Designing a small helical binder for a blue copper domain protein

The target is a blue (type 1) copper domain-containing protein from a Marinimicrobia bacterium, with this sequence, which may be a single domain: MISHLEFKLKIFFYFLLIFLFSCDNDDNNDYINSDFIVNVGSYYYNPQHLEIELGQSVRWINSSGFHDVEITSGPISFYLDACSGSCVIGAYTFNQLGTYNYICSISNHAQQGMIGSITVVENIDN

The starting design is a minibinder of 69 residues: QSEILDALEQLYQTLSAMSRDIEEELEELSENGSGDGSSEEELELIIRLFIIERYRRILRRIIDKYASQ

Computed backbone of the complex, before any changes:
Amino acid sequence: MISHLEFKLKIFFYFLLIFLFSCDNDDNNDYINSDFIVNVGSYYYNPQHLEIELGQSVRWINSSGFHDVEITSGPISFYLDACSGSCVIGAYTFNQLGTYNYICSISNHAQQGMIGSITVVENIDN
Amino acid sequence: QSEILDALEQLYQTLSAMSRDIEEELEELSENGSGDGSSEEELELIIRLFIIERYRRILRRIIDKYASQ
Repeated sequence: MISHLEFKLKIFFYFLLIFLFSCDNDDNNDYINSDFIVNVGSYYYNPQHLEIELGQSVRWINSSGFHDVEITSGPISFYLDACSGSCVIGAYTFNQLGTYNYICSISNHAQQGMIGSITVVENIDN
Repeated sequence: QSEILDALEQLYQTLSAMSRDIEEELEELSENGSGDGSSEEELELIIRLFIIERYRRILRRIIDKYASQ
């Protein structure tokens, strides 16, 4: 049995390590101003299906729960690591046309319907 | 061989079940609103869930790569 003191020290040490690595993000304010936002909660992405133009960016904002973004099909695949609670899961700038299907890979969330898509189309001015 | 892939898949399913159990426990703690040490218990469960889910993803990648050879 781990004592409460040992537990608190272990948790504090883990958060200290995470905090130290997070300090390197001071110069990335530009991706906070992404073109689109997808809101994330249990067990949803909203909007679930999003159409954007080539070169536009999307940011996934989590409001509650533990959720990620895993591309399951599309022109390329990428993964945005999960976060818990009120946090930004990540952002991506789409430079290849097509439909990207994705899920939350956590536990059984995809089986509960936590799926979405991004469709990237040509710019109107082209 | 297929026996190795079956064993790796079984481990993946075991980790998946552990993640579901943790999520159910977290949901129960949230619904009951217990103030008695629940924030520490919730933090421990969240950290455990994070670790298990990271291993589940790594294991899935290993299984997929092994199966494609």

The site consists mostly of target loops, which supply Tyr43, Phe66, Asp68, Tyr79, Asp81 through Ser84, and Ser105 through Asn108. Glu70 lies on a strand, and His109 and Gln112 are helical. The binder meets this surface with two helices. At the start, its first helix faces the target's Ser107, Asn108 and His109, while the second lies against Phe66, Tyr79, Ser84 and the Ser105 loop and also touches residues near the target's N-terminus.

Nothing here is tested at the bench, so structures and changes in binding alike are computed predictions. Each variant is compared with the template, meaning the best design so far, which is initially the starting design.

The first variant changes Arg20 to Gln in the binder's first helix, and predicted affinity is about the same. Arginine lies against the target's Asn108 and hydrogen-bonds to it, whereas the shorter glutamine only grazes Asn108 and Ser107. That hydrogen bond apparently contributes little, as is common when water can replace either partner. The template keeps Arg20.

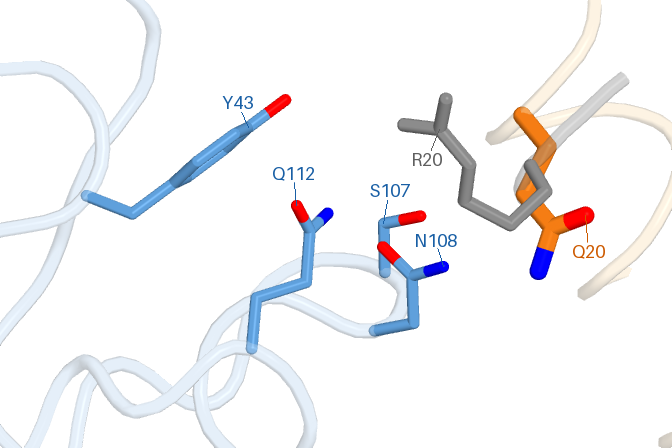
Arg20 to Gln near the target's Tyr43, Ser107, Asn108 and Gln112, with the old side chain gray, the new one orange and target residues blue. These views use one predicted model apiece and draw its polar contacts as dashes; the text goes by what most predictions agree on, which may be fewer bonds.

The next variant combines Glu44 to Pro, Phe50 to Met and Arg54 to Glu in the second helix, with no clear predicted gain or loss. Methionine takes over the phenylalanine's contact with the target's Phe66. Faint contacts from position 44 to the target's Phe7 and from position 54 to its Asp81 disappear, and the binder's Arg20 no longer rests against Asn108. A flat result can hide opposing effects, so it says little about any one edit. None is kept.

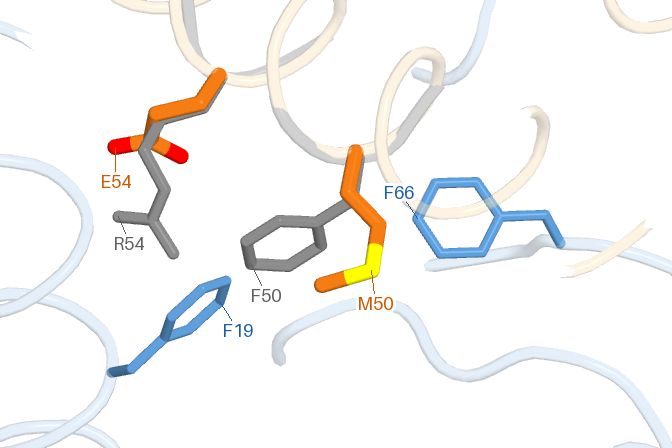
Phe50 to Met and Arg54 to Glu with the target's Phe19 and Phe66, the old binder superimposed on the new pose.

Made alone, Phe50 to Met is predicted to be helpful. Both side chains touch the target's Phe66, but the binder settles into a different position. A flexible methionine may fit against that ring more easily than a second rigid ring does, though the contacts do not establish this. The result also suggests that the other edits in the previous variant masked a benefit. Met50 enters the template.

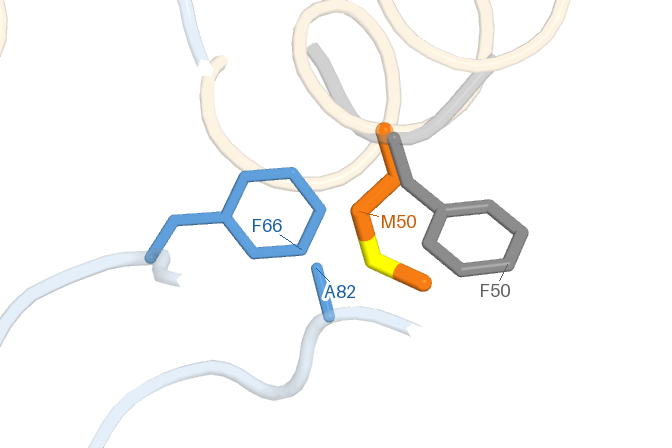
Phe50 to Met beside the target's Phe66 and Ala82.

Changing Lys65 to Tyr, near the end of the second helix, is predicted to be harmless but brings no gain. Neither residue makes lasting contact with the target, so the new ring has no partner there. Lys65 stays.

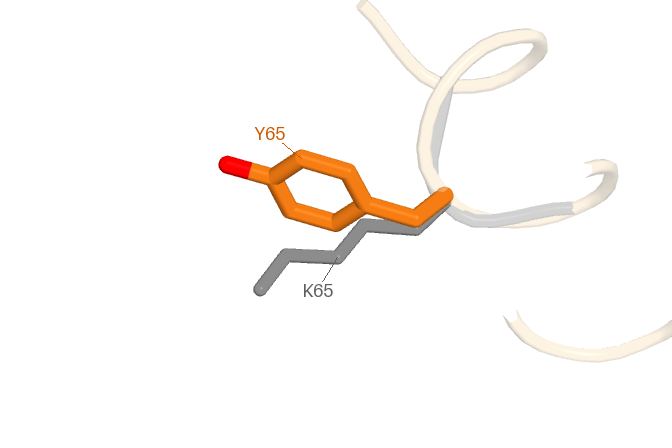
Lys65 to Tyr, with the old binder superimposed on the new pose and no target residue near enough to show.

Together, Gln1 to Ser, Met50 to Arg and Ile52 to Thr give a predicted gain. Positions 1 and 52 have no stable target contact before or after. Arg50 still lies against the target's Phe66 and adds a hydrogen bond to the backbone of Ala82, showing how arginine can offer both a nonpolar stem and a polar tip. Elsewhere, the binder's Ile46 comes against Ser84 and its Arg56 against Ser107, while its Glu53 loses touch with Phe66. Arg50 is a plausible source of the gain, but this variant cannot separate the edits. All three are carried forward.

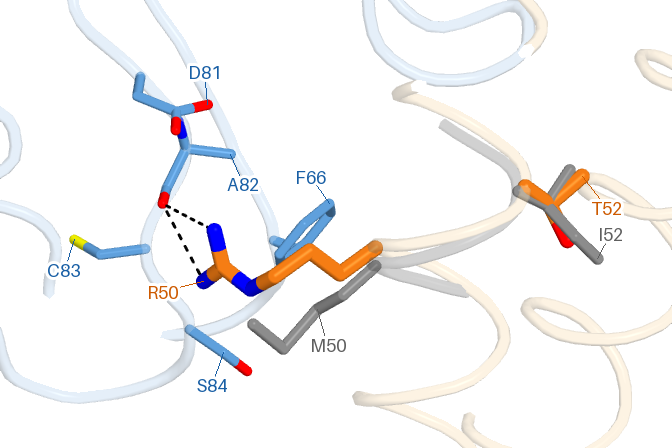
Met50 to Arg and Ile52 to Thr, shown with the target's Phe66 and Asp81 through Ser84.

Predicted affinity is far lower when Glu53 is changed to Thr. In the template, this second-helix glutamate lies against the target's Ile106 and hydrogen-bonds to the backbone of Ser107. With threonine, no reliable bound arrangement emerges, so there are no new contacts to read. A short, branched side chain probably cannot reach that backbone. Glu53 is retained.

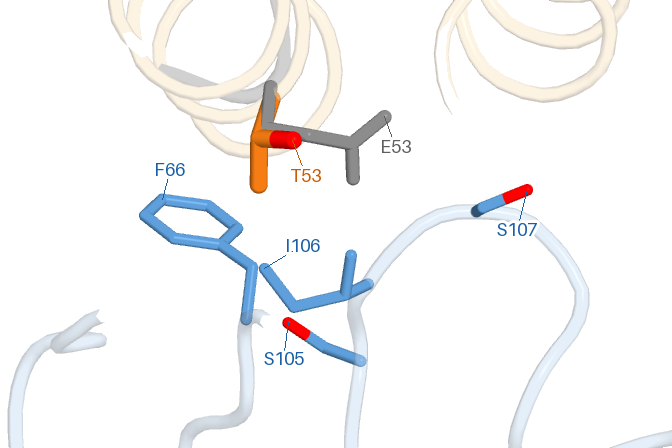
Glu53 to Thr, overlaid on the template's pose beside the target's Phe66 and Ser105 through Ser107.

Glu53 to Ala likewise brings a large predicted loss and leaves the binder's placement uncertain. Alanine suits a helix well, so threonine's poor helix propensity is unlikely to be the whole explanation. Both replacements lack the long arm and carboxylate that meet the target's Ile106 and Ser107. The edit is dropped.

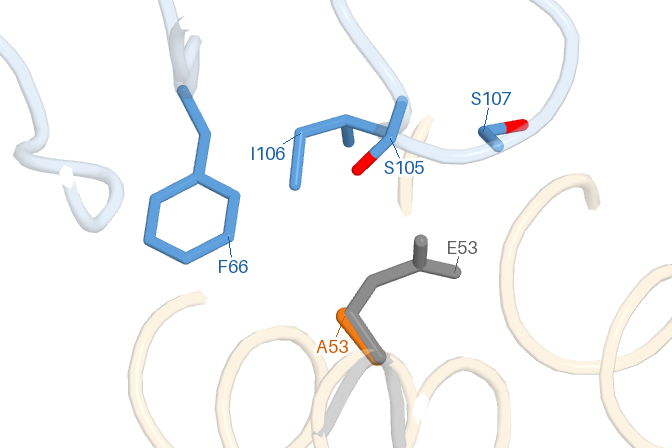
Glu53 to Ala in the template's pose, with the target's Phe66, Ser105, Ile106 and Ser107.

Exchanging Arg50 for Lys is computed to be unfavorable. Lysine preserves the positive charge and the contact with the target's Phe66, but loses the hydrogen bond to the Ala82 backbone. This single edit suggests that the reach and geometry of arginine's guanidinium group matter beyond its charge. The template keeps Arg50.

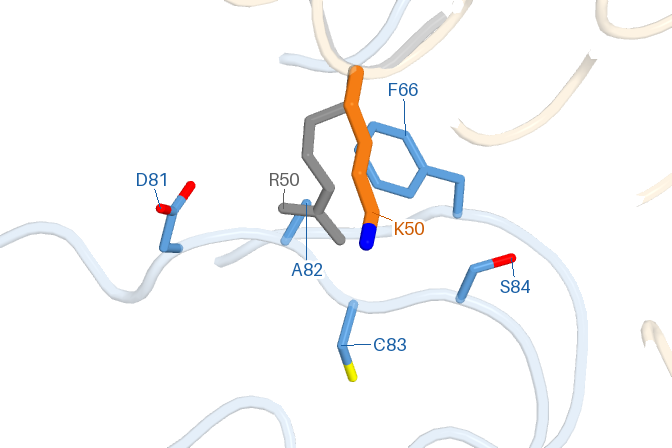
Arg50 to Lys among the target's Phe66, Asp81, Ala82, Cys83 and Ser84.

Arg56 to Val, in the second helix, is predicted to be very harmful. The arginine rests against the target's Ser107 and hydrogen-bonds to the backbones of Ser105 and Ser107. Valine makes no lasting contact, and the binder moves. Backbone carbonyls need hydrogen-bond donors, which a valine side chain lacks, so Arg56 probably helps fix the helix against this loop. It stays.

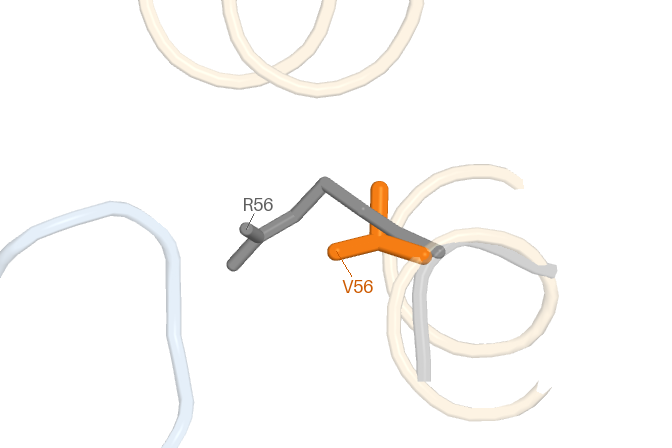
Arg56 to Val, with the old binder superimposed on the new pose and no target residue within drawing range.

A variant carrying Ile46 to Leu, Leu49 to Glu and Arg57 to Gln has much lower predicted affinity. In the template, Ile46 touches the target's Ser84 and Leu49 its Phe66. Arg57 forms a salt bridge with Glu70, lies against Tyr79 and hydrogen-bonds to Ser105. The variant cannot be placed with confidence. Putting a charge beside Phe66 and removing the partner of Glu70 could each be costly, but their effects cannot be separated. The template is unchanged.

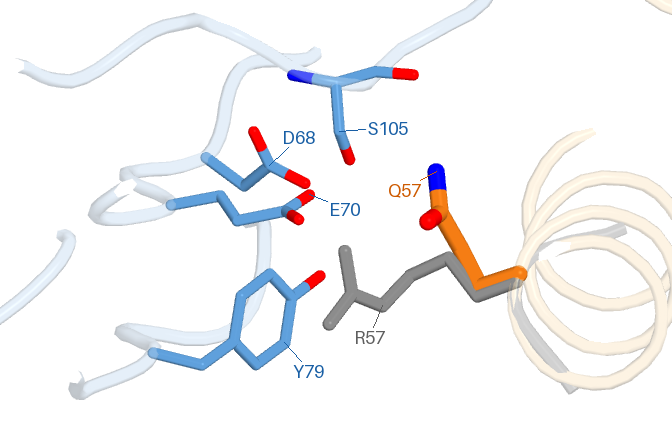
Arg57 to Gln, overlaid on the template's pose with the target's Asp68, Glu70, Tyr79 and Ser105.

On its own, Arg54 to Asn gives a predicted loss. Arg54 now forms a salt bridge with the target's Asp81, and the short, neutral asparagine holds no contact. The binder's Arg57 also loses its salt bridge with Glu70, and new contacts from Arg57 to Tyr79 and from Ile46 to Phe66 evidently do not compensate. This acidic part of the target seems to favor long, positive side chains. Arg54 remains.

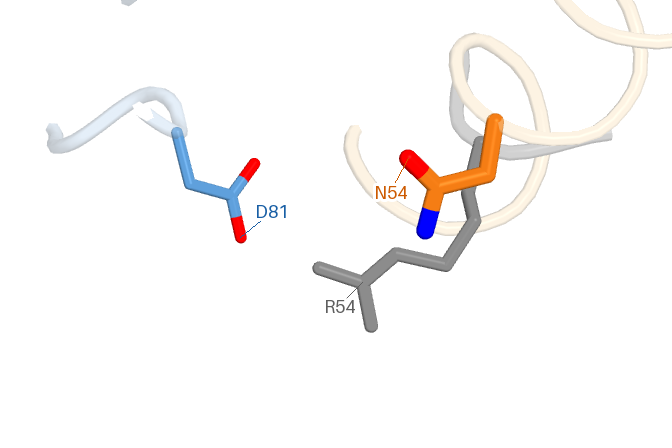
Arg54 to Asn opposite the target's Asp81.

With Ile46 changed to Val, predicted affinity holds roughly level. Valine keeps the contact with the target's Ser84 and also touches Phe66. The position appears to accept a slightly smaller branched hydrophobic residue, and an added contact need not mean an improvement. The template keeps Ile46.

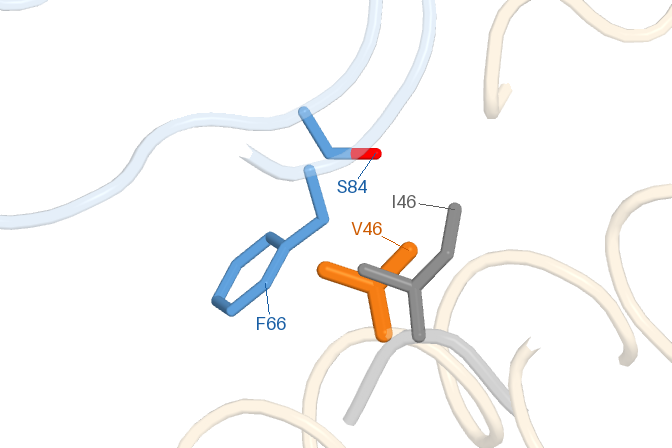
Ile46 to Val next to the target's Phe66 and Ser84.

Glu53 to Asp is computed to be strongly unfavorable. Aspartate keeps the charge and is only one methylene shorter, yet no dependable bound structure results. Taken with threonine and alanine, this suggests that the carboxylate must be held far enough out to meet the target's Ser107 backbone while the stem lies against Ile106. Glu53 stays.

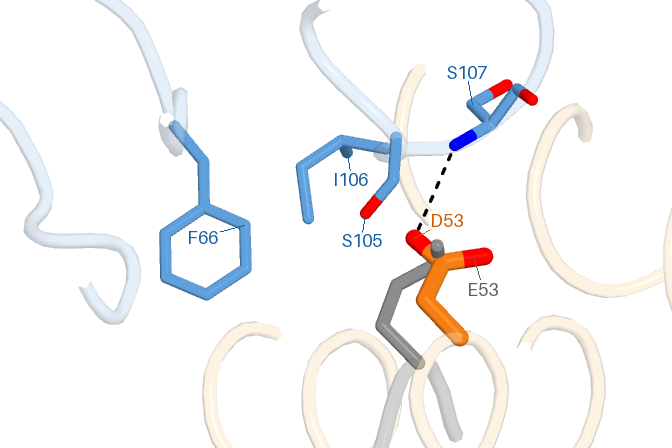
Glu53 to Asp beside the target's Phe66, Ser105, Ile106 and Ser107.

Combining Ser19 to Thr, Arg54 to Asn and Arg57 to Asn produces a large predicted loss. Ser19, in the first helix, only brushes the target's Ser107, whereas the arginines pair with Asp81 and Glu70. The variant has no trustworthy pose. Asn54 is already unfavorable alone, and removing the neighboring positive charge may deepen the loss, though a role for Thr19 cannot be excluded. None of the edits is adopted.

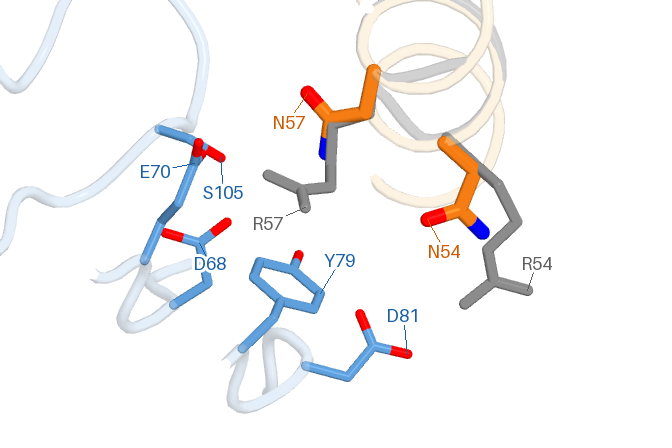
Arg57 to Asn and Arg54 to Asn, overlaid on the template's pose with the target's Asp68, Glu70, Tyr79, Asp81 and Ser105.

For Glu23 to Ser, in the first helix, predicted affinity is far lower. Glutamate hydrogen-bonds to the target's Ser107 and His109 and lies along the histidine, while serine keeps only the bond to His109. The binder's Glu27 and Ser30 find new contacts with the target's Ser42 and Ser64, respectively, but the salt bridge from Arg54 to Asp81 is lost. The longer, charged side chain seems to hold the binder in register, with effects that reach the other helix. Glu23 is kept.

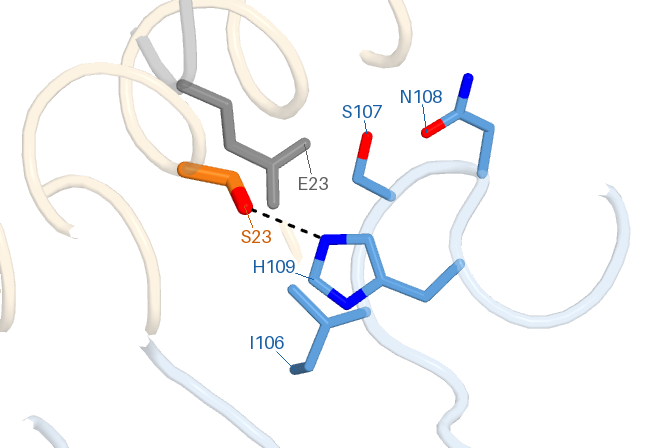
Glu23 to Ser facing the target's Ile106, Ser107, Asn108 and His109.

Ile46 to Phe, Arg50 to Ile and Arg57 to Asn are together predicted to be very harmful. The edits put a bulky ring where isoleucine meets the target's Ser84, and remove the arginines that reach the Ala82 backbone and Glu70. The binder's position is again unresolved, so no single edit can be blamed. The template stands.

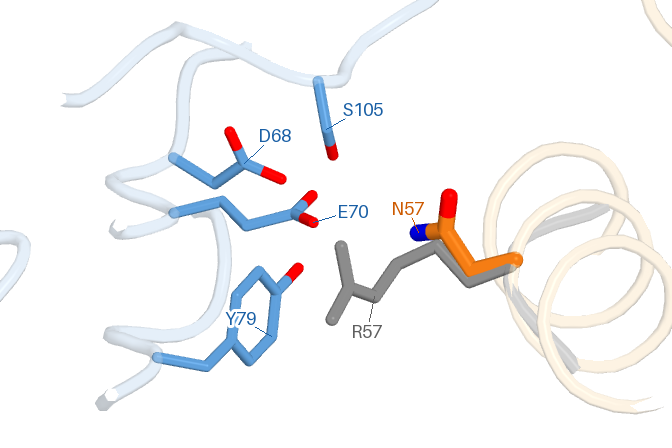
Arg57 to Asn in the template's pose, near the target's Asp68, Glu70, Tyr79 and Ser105.

Ser16 to Thr, in the first helix, yields a predicted gain. Serine has no stable target contact, but threonine rests against the target's Ser107, and the binder's Glu53 regains its contact with Phe66. The extra methyl group probably fills a small gap at the edge of the interface. Thr16 joins the template.

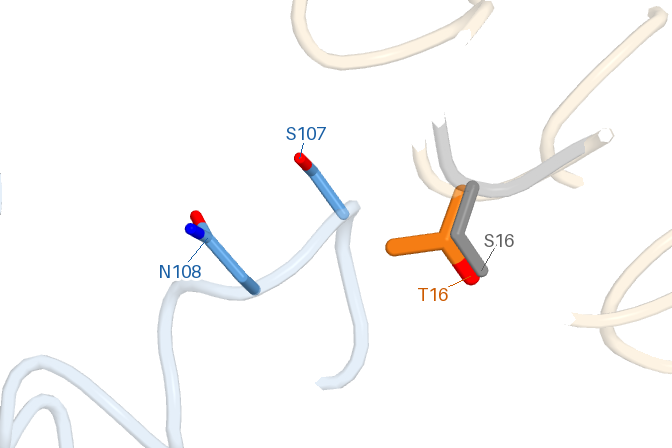
Ser16 to Thr by the target's Ser107 and Asn108, with the old binder superimposed on the new pose.

A variant with Ile46 to Lys, Leu49 to Phe and Arg54 to Gln shows a large predicted loss. The original residues meet the target's Ser84, Phe66 and Asp81, respectively, and the variant has no convincing bound arrangement. A new charge at position 46, crowding at 49 and the missing salt bridge at 54 are all possible causes. The edits are discarded.

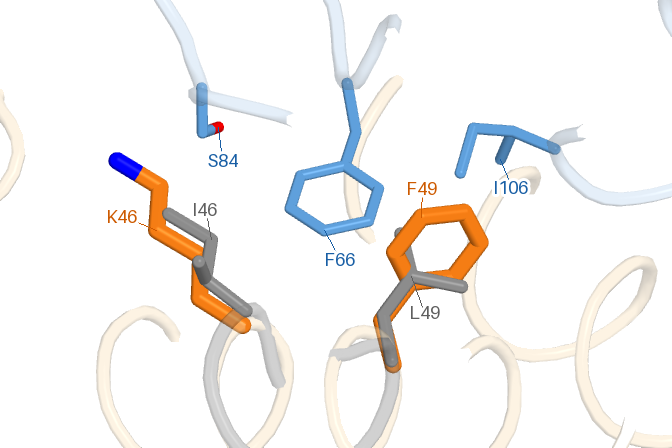
Leu49 to Phe and Ile46 to Lys, overlaid on the template's pose with the target's Phe66, Ser84 and Ile106.

The best design overall is therefore the Thr16 template, which differs from the start by Gln1 to Ser, Ser16 to Thr, Phe50 to Arg and Ile52 to Thr. Its predicted affinity is far higher than that of the starting design, and its interface is modelled with confidence. In this structure, the binder's Arg50 also forms a salt bridge with the target's Asp81, and its Arg20 hydrogen-bonds to Tyr43.

Its sequence is: SSEILDALEQLYQTLTAMSRDIEEELEELSENGSGDGSSEEELELIIRLRITERYRRILRRIIDKYASQ

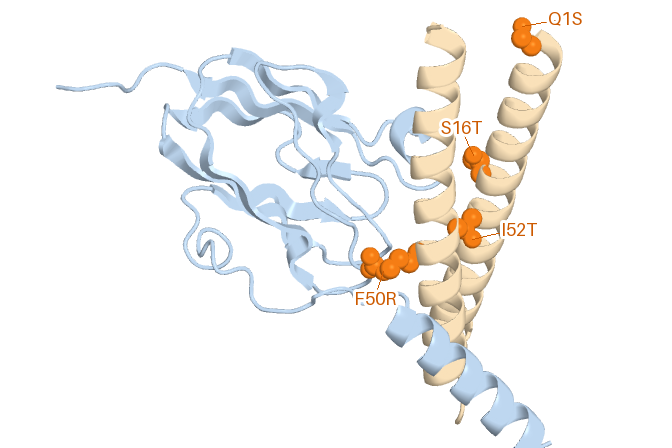
The final complex, with the target pale blue, the binder pale orange and side chains that differ from the start as orange spheres.

The predictions favor a binder that grips the target's Ser105 to His109 segment with long, charged side chains. Glu53 and Arg56 bond to its backbone, and Glu23 engages Ser107 and His109. Every shorter replacement tried at these positions brings a large predicted loss, even aspartate at 53. Beside the target's Ser107, threonine is preferred to serine at binder position 16.

Toward the target's acidic residues, the predictions favor arginine. Arg50 combines contact with Phe66, the Ala82 backbone and Asp81, and lysine is a poorer substitute. Arg54 also pairs with Asp81, and Arg57 with Glu70, although position 57 is only ever changed alongside others. Medium-sized hydrophobic residues serve near Ser84 and Phe66, with isoleucine or valine at 46 and leucine at 49. Charged or aromatic replacements there appear only in combinations with large predicted losses, which argues for caution, while positions 20 and 65 tolerate the edits tried. Above all, the predictions advise against shortening the side chains that reach the target's loop backbones or removing the positive charges that face its carboxylates.